The target is the Obg domain of the GTPase Obg from Rhodospirillum rubrum. The site is a beta strand with loops around it, and the binder is an 84-residue minibinder. All structures and binding changes described here are computational predictions, not experimental observations.

Target sequence: MKFLDQAKIFVKSGDGGNGCVAFRREKNIEFGGPDGGHGGRGADVIVEAVPNLNTLIDFRYQQHFKAARGRDGSGDNRTGKSGEATIIKVPVGTQIFEDDRKTLIADLSRPGQRVRLAKGGDGGFGNAHYKSSTNQAPRRADPGWPGQEIWVWLRLKLI

Starting binder: MSWSYKVSVTPKREDGKLSLIAKIDIEVEKEDGTVFTLSVTRVKPFPPDASREEIREGMMEYLEEQVELAERLLEKLIAVAEAQ

The predicted pose of the binder on its target:
Amino acid sequence: MKFLDQAKIFVKSGDGGNGCVAFRREKNIEFGGPDGGHGGRGADVIVEAVPNLNTLIDFRYQQHFKAARGRDGSGDNRTGKSGEATIIKVPVGTQIFEDDRKTLIADLSRPGQRVRLAKGGDGGFGNAHYKSSTNQAPRRADPGWPGQEIWVWLRLKLI
Amino acid sequence: MSWSYKVSVTPKREDGKLSLIAKIDIEVEKEDGTVFTLSVTRVKPFPPDASREEIREGMMEYLEEQVELAERLLEKLIAVAEAQ
């Protein structure tokens, strides 16, 4: 079994899905109402300490982790599905540092301990969100927000 | 005769490109229950480095263009339905 106690990895959390601008028109009705749904939230990247790992060797062979984007909103007020978190498993005793190798982000010293390393982007609002008493058929929807991209160093403490 | 239409616009990123995707769905129903439908999907290329505000404004403008198109297509579909 090969042992590695340091590794550099890239993580990207998911982008938020876009909001949808949608509306309908029917005979004798100017607008049936706005019905564009929201985008879903992008997936987080989470690091979890697990007791059944004792080396960082797997990160020599996989160094890039990208979480799923949120899905776009659609008509009929349908909200896009949020991305499921990406879980990166590390040994208990793993420390996480910024790219500078000096600034500690997290110290995962207990089994099951988690840290959100990168936050998924928020979904954009659909035009149904902007409906009001003074604007019954808004034509605005928002794009989703980007996720985060970071490089980090993992360091496994001995004992 | 009754009719309805739906219009939507959503941005899409794929392979480093950004596009605005418009969908138009039109339905005309005759008194005897016969239904005529027309669906159009349009794709407008958009600058991939556009800001969120530029994308939002582009979606609003493209939506207005699609509403105008939907109105013209509705007129044609009604004429087809009446000729049957």
């Amino acid at each position: 079994m090969k042992f590695l106690d340091q590794a550099k990895i890239f993580v990207k959390s998911g982008d938020g899905g876009n909001g949808c601008v949608a509306f309908r028109r029917e005979k004798n009705i100017e607008f049936g109402g706005p019905d564009g749904g929201h985008g879903g939230r992008g997936a987080d990247v989470i690091v979890e300490a697990v007791p059944n790992l004792n080396t960082l060797i797997d990160f020599r062979y996989q160094q890039h982790f990208k979480a799923a984007r949120g899905r776009d909103g659609s008509g009929d007020n349908r909200t896009g599905k949020s991305g499921e978190a990406t879980i990166i498993k590390v040994p208990v005793g793993t420390q996480i540092f910024e790219d500078d190798r000096k600034t500690l982000i997290a110290d995962l010293s207990r089994p099951g301990q988690r840290v959100r390393l990168a936050k998924g982007g928020d979904g954009g609002f659909g035009n149904a969100h902007y409906k009001s008493s003074t604007n019954q058929a808004p034509r605005r929807a928002d794009p989703g927000w980007p996720g985060q991209e970071i490089w980090v160093w993992l360091r496994l403490k001995l004992i | 005769m009754s009719w309805s239409y739906k219009v939507s616009v959503t941005p899409k990123r794929e392979d480093g490109k950004l596009s605005l995707i418009a969908k138009i769905d039109i339905e005309v129903e005759k008194e005897d229950g016969t239904v005529f439908t027309l669906s159009v999907t349009r794709v407008k290329p958009f600058p991939p480095d556009a800001s969120r505000e530029e994308i939002r404004e582009g979606m609003m403008e493209y939506l207005e263009e699609q509403v105008e198109l939907a109105e013209r297509l509705l007129e044609k579909l009604i004429a087809v339905a009446e000729a049957q």

The binder's first strand pairs with target V21 to K27 through backbone hydrogen bonds and continues toward target N18 and D72. Its first helix faces the target loop from R139 to W145. Each round makes substitutions in the binder and is compared with the parent sequence, meaning the best design so far.

Round 1. If R52H is engineered into this binder, the target is predicted to find it a looser partner. On the helix, histidine keeps the arginine's hydrogen bond to the backbone of target P143 and its contact with P143 and W145. Nearby, binder R56 gains contact with P143 but loses its salt bridge to target D142, which may account for the cost. The parent keeps R52.

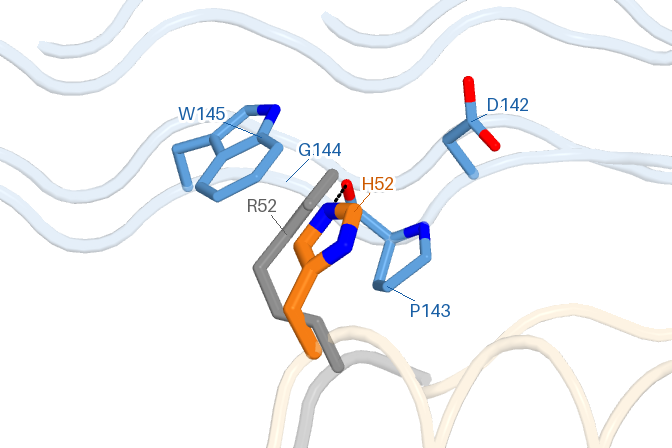
R52H beside target D142, P143, G144 and W145, with the old side chain in gray, the new one in orange and target residues in blue. Throughout, dashed lines are the polar contacts of just the one model drawn; the discussion ignores those that don't recur across predictions.

Round 2. With M60Q and V67I in place, the target is engaged better in the model. Both are helix positions that only graze target R139. Q60 now rests against it, plausibly because a polar amide suits an arginine neighbor, while I67 stays marginal. Neither substitution can be credited separately, and both enter the parent sequence.

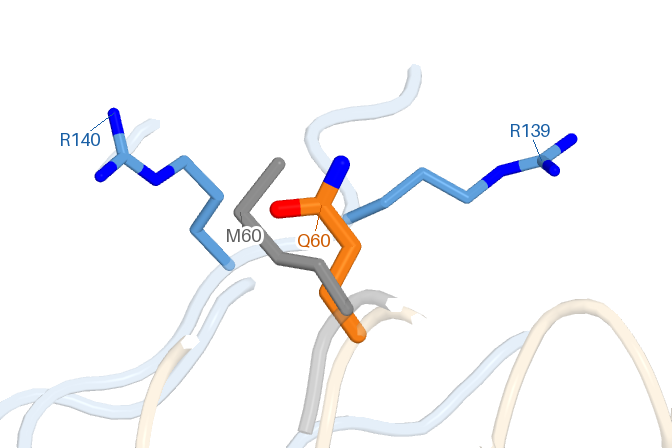
M60Q with target R139 and R140.

Round 3. The way I read the prediction, W3F is a loss for binding. Near the start of the binder's strand, W3 lies across target R25, E26 and K27. Phenylalanine keeps the backbone hydrogen bond to K27 and contact with R25 and K27, but no longer covers E26. The broader indole seems a better match for these long side chains, and W3 stays.

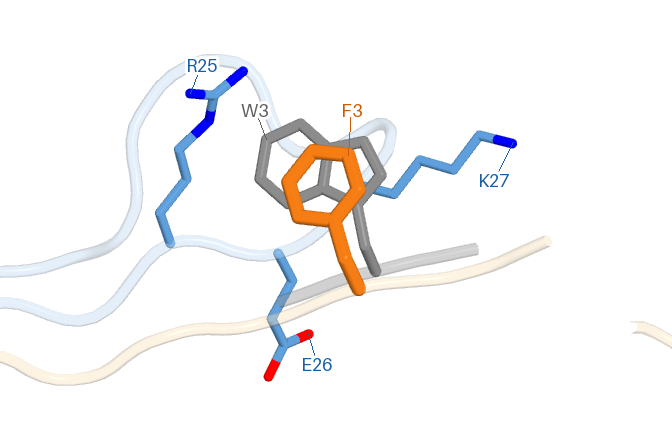
W3F with target R25, E26 and K27.

Round 4. As for R52N, the binder is expected to end up binding far worse. In the current parent, R52 hydrogen-bonds to the backbone of target P143 and G144 and lies against P143 and W145. Asparagine retains only the P143 contact, probably being too short for the rest. Binder Y5 picks up target F23, but the substitution is dropped.

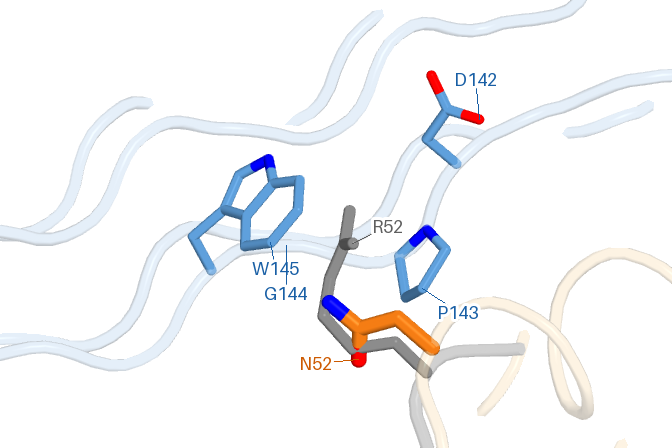
R52N with target D142, P143, G144 and W145.

Round 5. Engineering in I55R gives a much looser predicted partner. Both residues reach target P143 from the helix, but binder T10 loses target D72 and binder Q60 loses target R139. A long, charged side chain may sit poorly against the nonpolar proline ring and disturb the wider fit. I55 is retained.

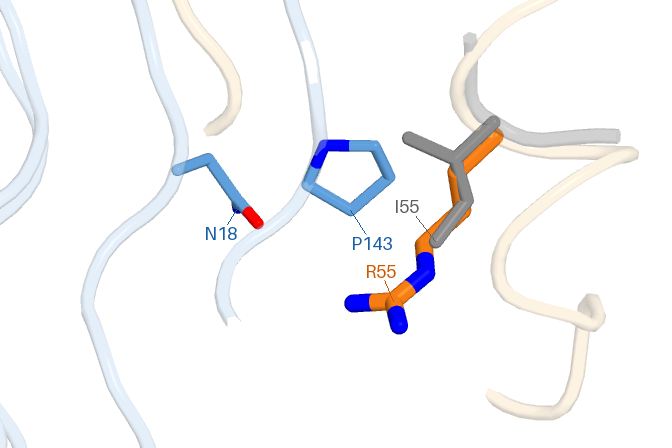
I55R with target N18 and P143.

Round 6. With R52P in place, modelled engagement is far worse than the parent's. Proline touches target P143 but gives up W145 and has no donor for the hydrogen bonds to the loop backbone. Binder I55 also loses P143 and Q60 loses R139, suggesting that the helix sits less well along the loop. The parent is unchanged.

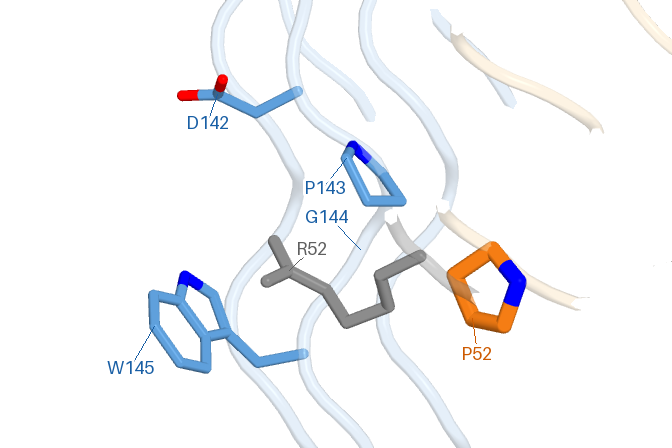
R52P with target D142, P143, G144 and W145.

Round 7. I see M59Y as a large predicted loss. M59 reaches from the helix to V21 on the target strand, whereas tyrosine meets target P143, and the binder adopts a different pose. The rigid ring presumably cannot fit where flexible methionine does, so M59 stays.

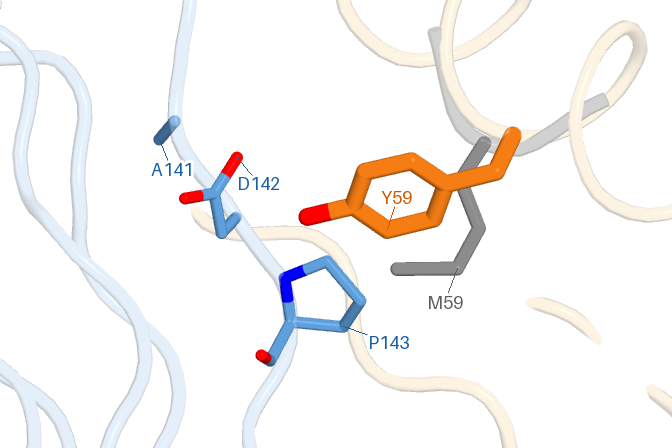
M59Y with target A141, D142 and P143, the old binder laid onto the new pose.

Round 8. As for W3Q with Q60E, computed binding ends up far worse. Q3 only brushes target R25, E26 and K27 and lacks the tryptophan's backbone hydrogen bond to K27. E60 leaves target R139 despite their opposite charges and finds no stable partner.

The pose shifts and binder M59 meets target P143, while the strand's end loosens: binder M1 and Y5 lose their hydrogen bonds to target K27 and R25, and binder S4 loses target E26. Removing the indole is a plausible cause, but the two substitutions are not separated here. Neither is kept.

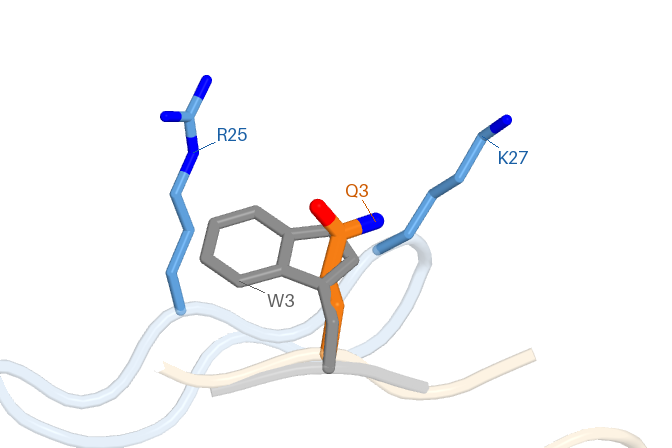
W3Q with target R25 and K27, the old binder laid onto the new pose.

Round 9. If V9Y is introduced, the target is expected to find a far looser partner. Tyrosine keeps the strand's backbone hydrogen bond to target V21 and adds contact with that residue. However, binder M59 moves from V21 to target A141, and binder K6 loses its salt bridge to target D76. I infer that the ring crowds the space between strand and helix. V9 stays.

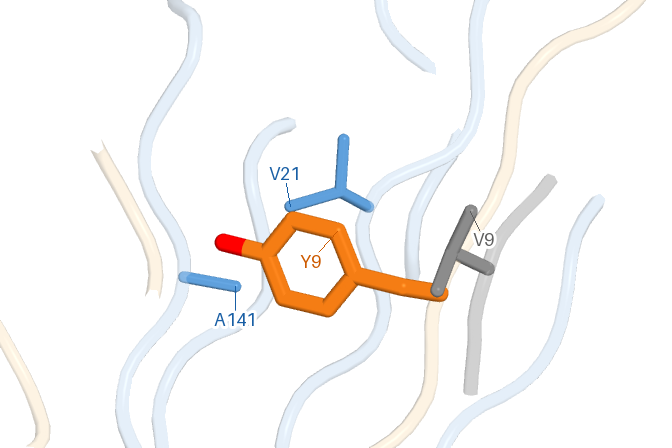
V9Y with target V21 and A141.

Round 10. With M1Q in place, the target is engaged less well in the prediction. Either residue at the binder's N-terminus makes a backbone hydrogen bond to target K27, so the contacts do not explain the difference. M1 is kept.

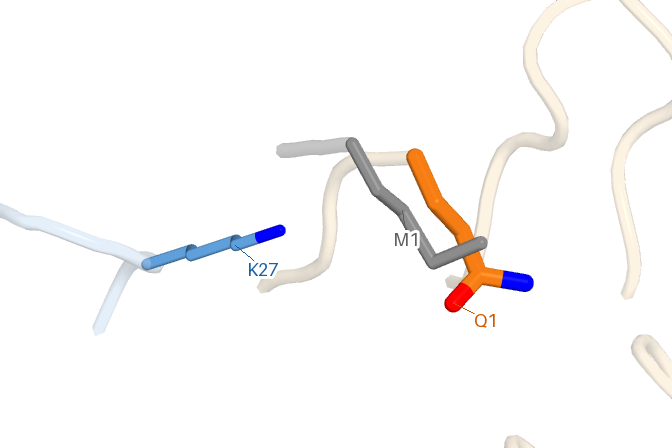
M1Q with target K27.

Round 11. By my reading, L63F is a gain for predicted binding. The parent's leucine touches target V21 and R139 from the helix. Phenylalanine keeps both and extends to target A22 and F23, while binder V9 now settles against V21. The ring appears to fill a largely hydrophobic space between the target's strand and loop. F63 joins the parent sequence.

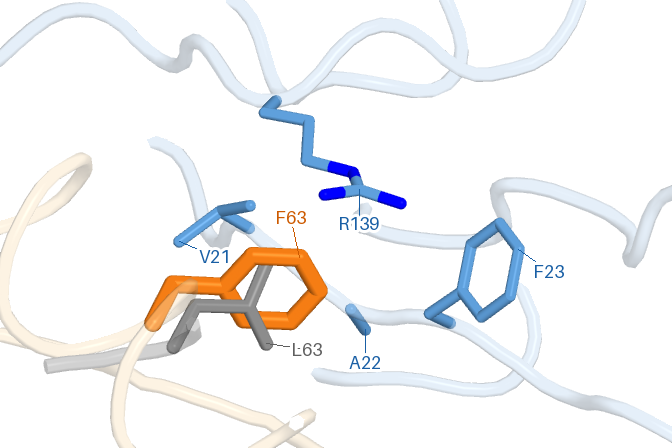
L63F with target V21, A22, F23 and R139.

Round 12. As for P11H, the binder ends up binding worse in the model. P11, at the far end of the strand, rests against target N18. Histidine adds hydrogen bonding to N18 and contact with target P143, and binder E64 forms a salt bridge to target R139. Binder V9, though, loses its packing against target V21. That loss, or the loss of proline's rigidity, may outweigh the polar gains. P11 stays.

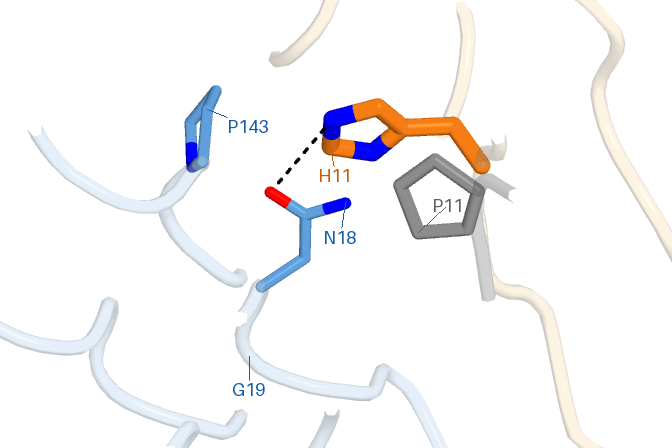
P11H with target N18, G19 and P143.

Round 13. Putting Q60Y into the binder makes it a looser predicted partner. Tyrosine lies against target R139 as glutamine does. Again the salt bridge from binder E64 to R139 appears while binder V9 loses its packing with target V21, which suggests an unfavorable trade. Q60 is retained.

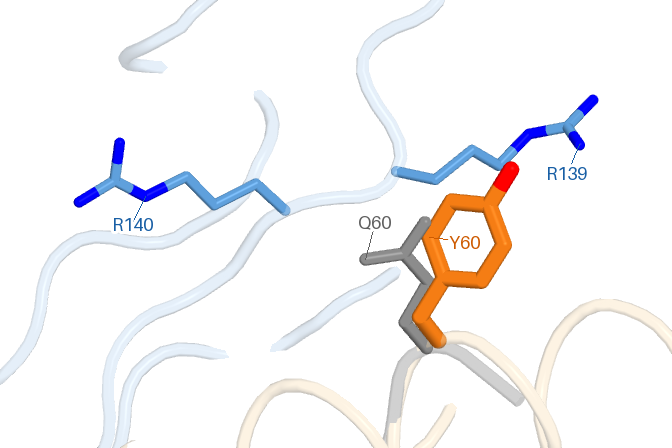
Q60Y with target R139 and R140.

Round 14. With R52H in place, now alongside Q60, F63 and I67, the target is predicted to be engaged better than by the parent. Histidine loses the hydrogen bond to target G144 but keeps the one to the P143 backbone, along with contact with P143 and W145. Binder M59 gains target A141.

The same substitution was unfavorable in round 1, where it cost the salt bridge between binder R56 and target D142. No such loss accompanies it here, so its value seems to depend on how the rest of the helix is seated. H52 is carried forward.

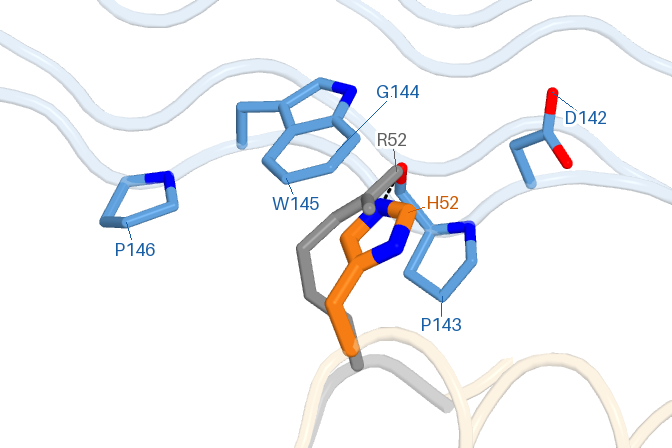
R52H with target D142, P143, G144, W145 and P146.

Round 15. The way I see it, I55V is a non-event for predicted binding. Valine touches target P143 just as isoleucine does, so the extra carbon appears to matter little. The parent keeps I55.

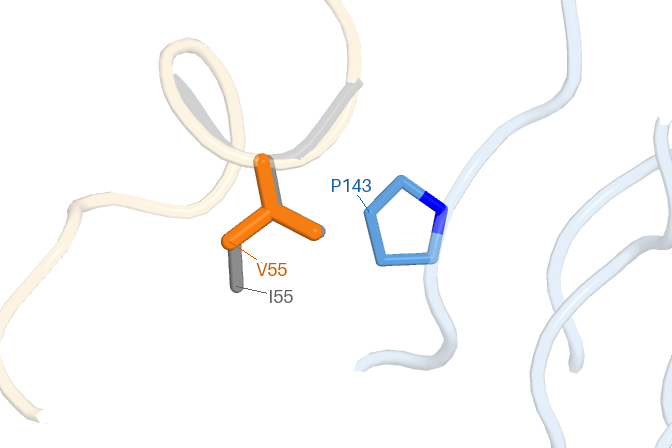
I55V with target P143.

The best design comes from round 14 and carries R52H, M60Q, L63F and V67I. Its modelled interface is confident, and it is predicted to bind far better than the starting binder.

Final binder: MSWSYKVSVTPKREDGKLSLIAKIDIEVEKEDGTVFTLSVTRVKPFPPDASHEEIREGMQEYFEEQIELAERLLEKLIAVAEAQ

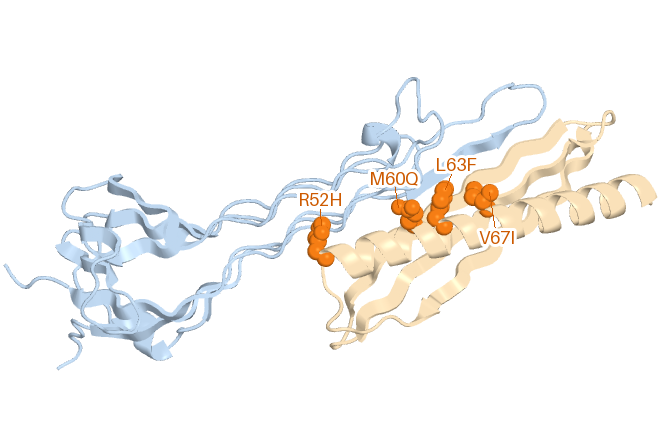
The final complex, with the target in pale blue, the binder in pale orange and side chains that differ from the start as orange spheres.

For this target, the predictions favor a binder strand whose positions 3, 5, 7 and 9 hydrogen-bond to the backbone of target K27, R25, F23 and V21. They prefer a broad tryptophan at 3 and a compact valine at 9, with methionine at 1 and proline at 11.

On the helix, they favor phenylalanine at 63 against target V21, A22, F23 and R139, and flexible methionine at 59. Q60 beside target R139 and I67, finally against target F23, are supported as a pair. Target P143 suits a branched nonpolar residue at binder 55, either isoleucine or valine. Position 52 does best when it both donates a hydrogen bond to the P143 backbone and reaches W145, with histidine ahead of arginine only in the later background.

The predictions disfavor tyrosine at 9, 59 or 60, arginine at 55, asparagine or proline at 52, and a smaller side chain at 3. They also caution against adding polar contacts at the expense of the nonpolar fit around target V21.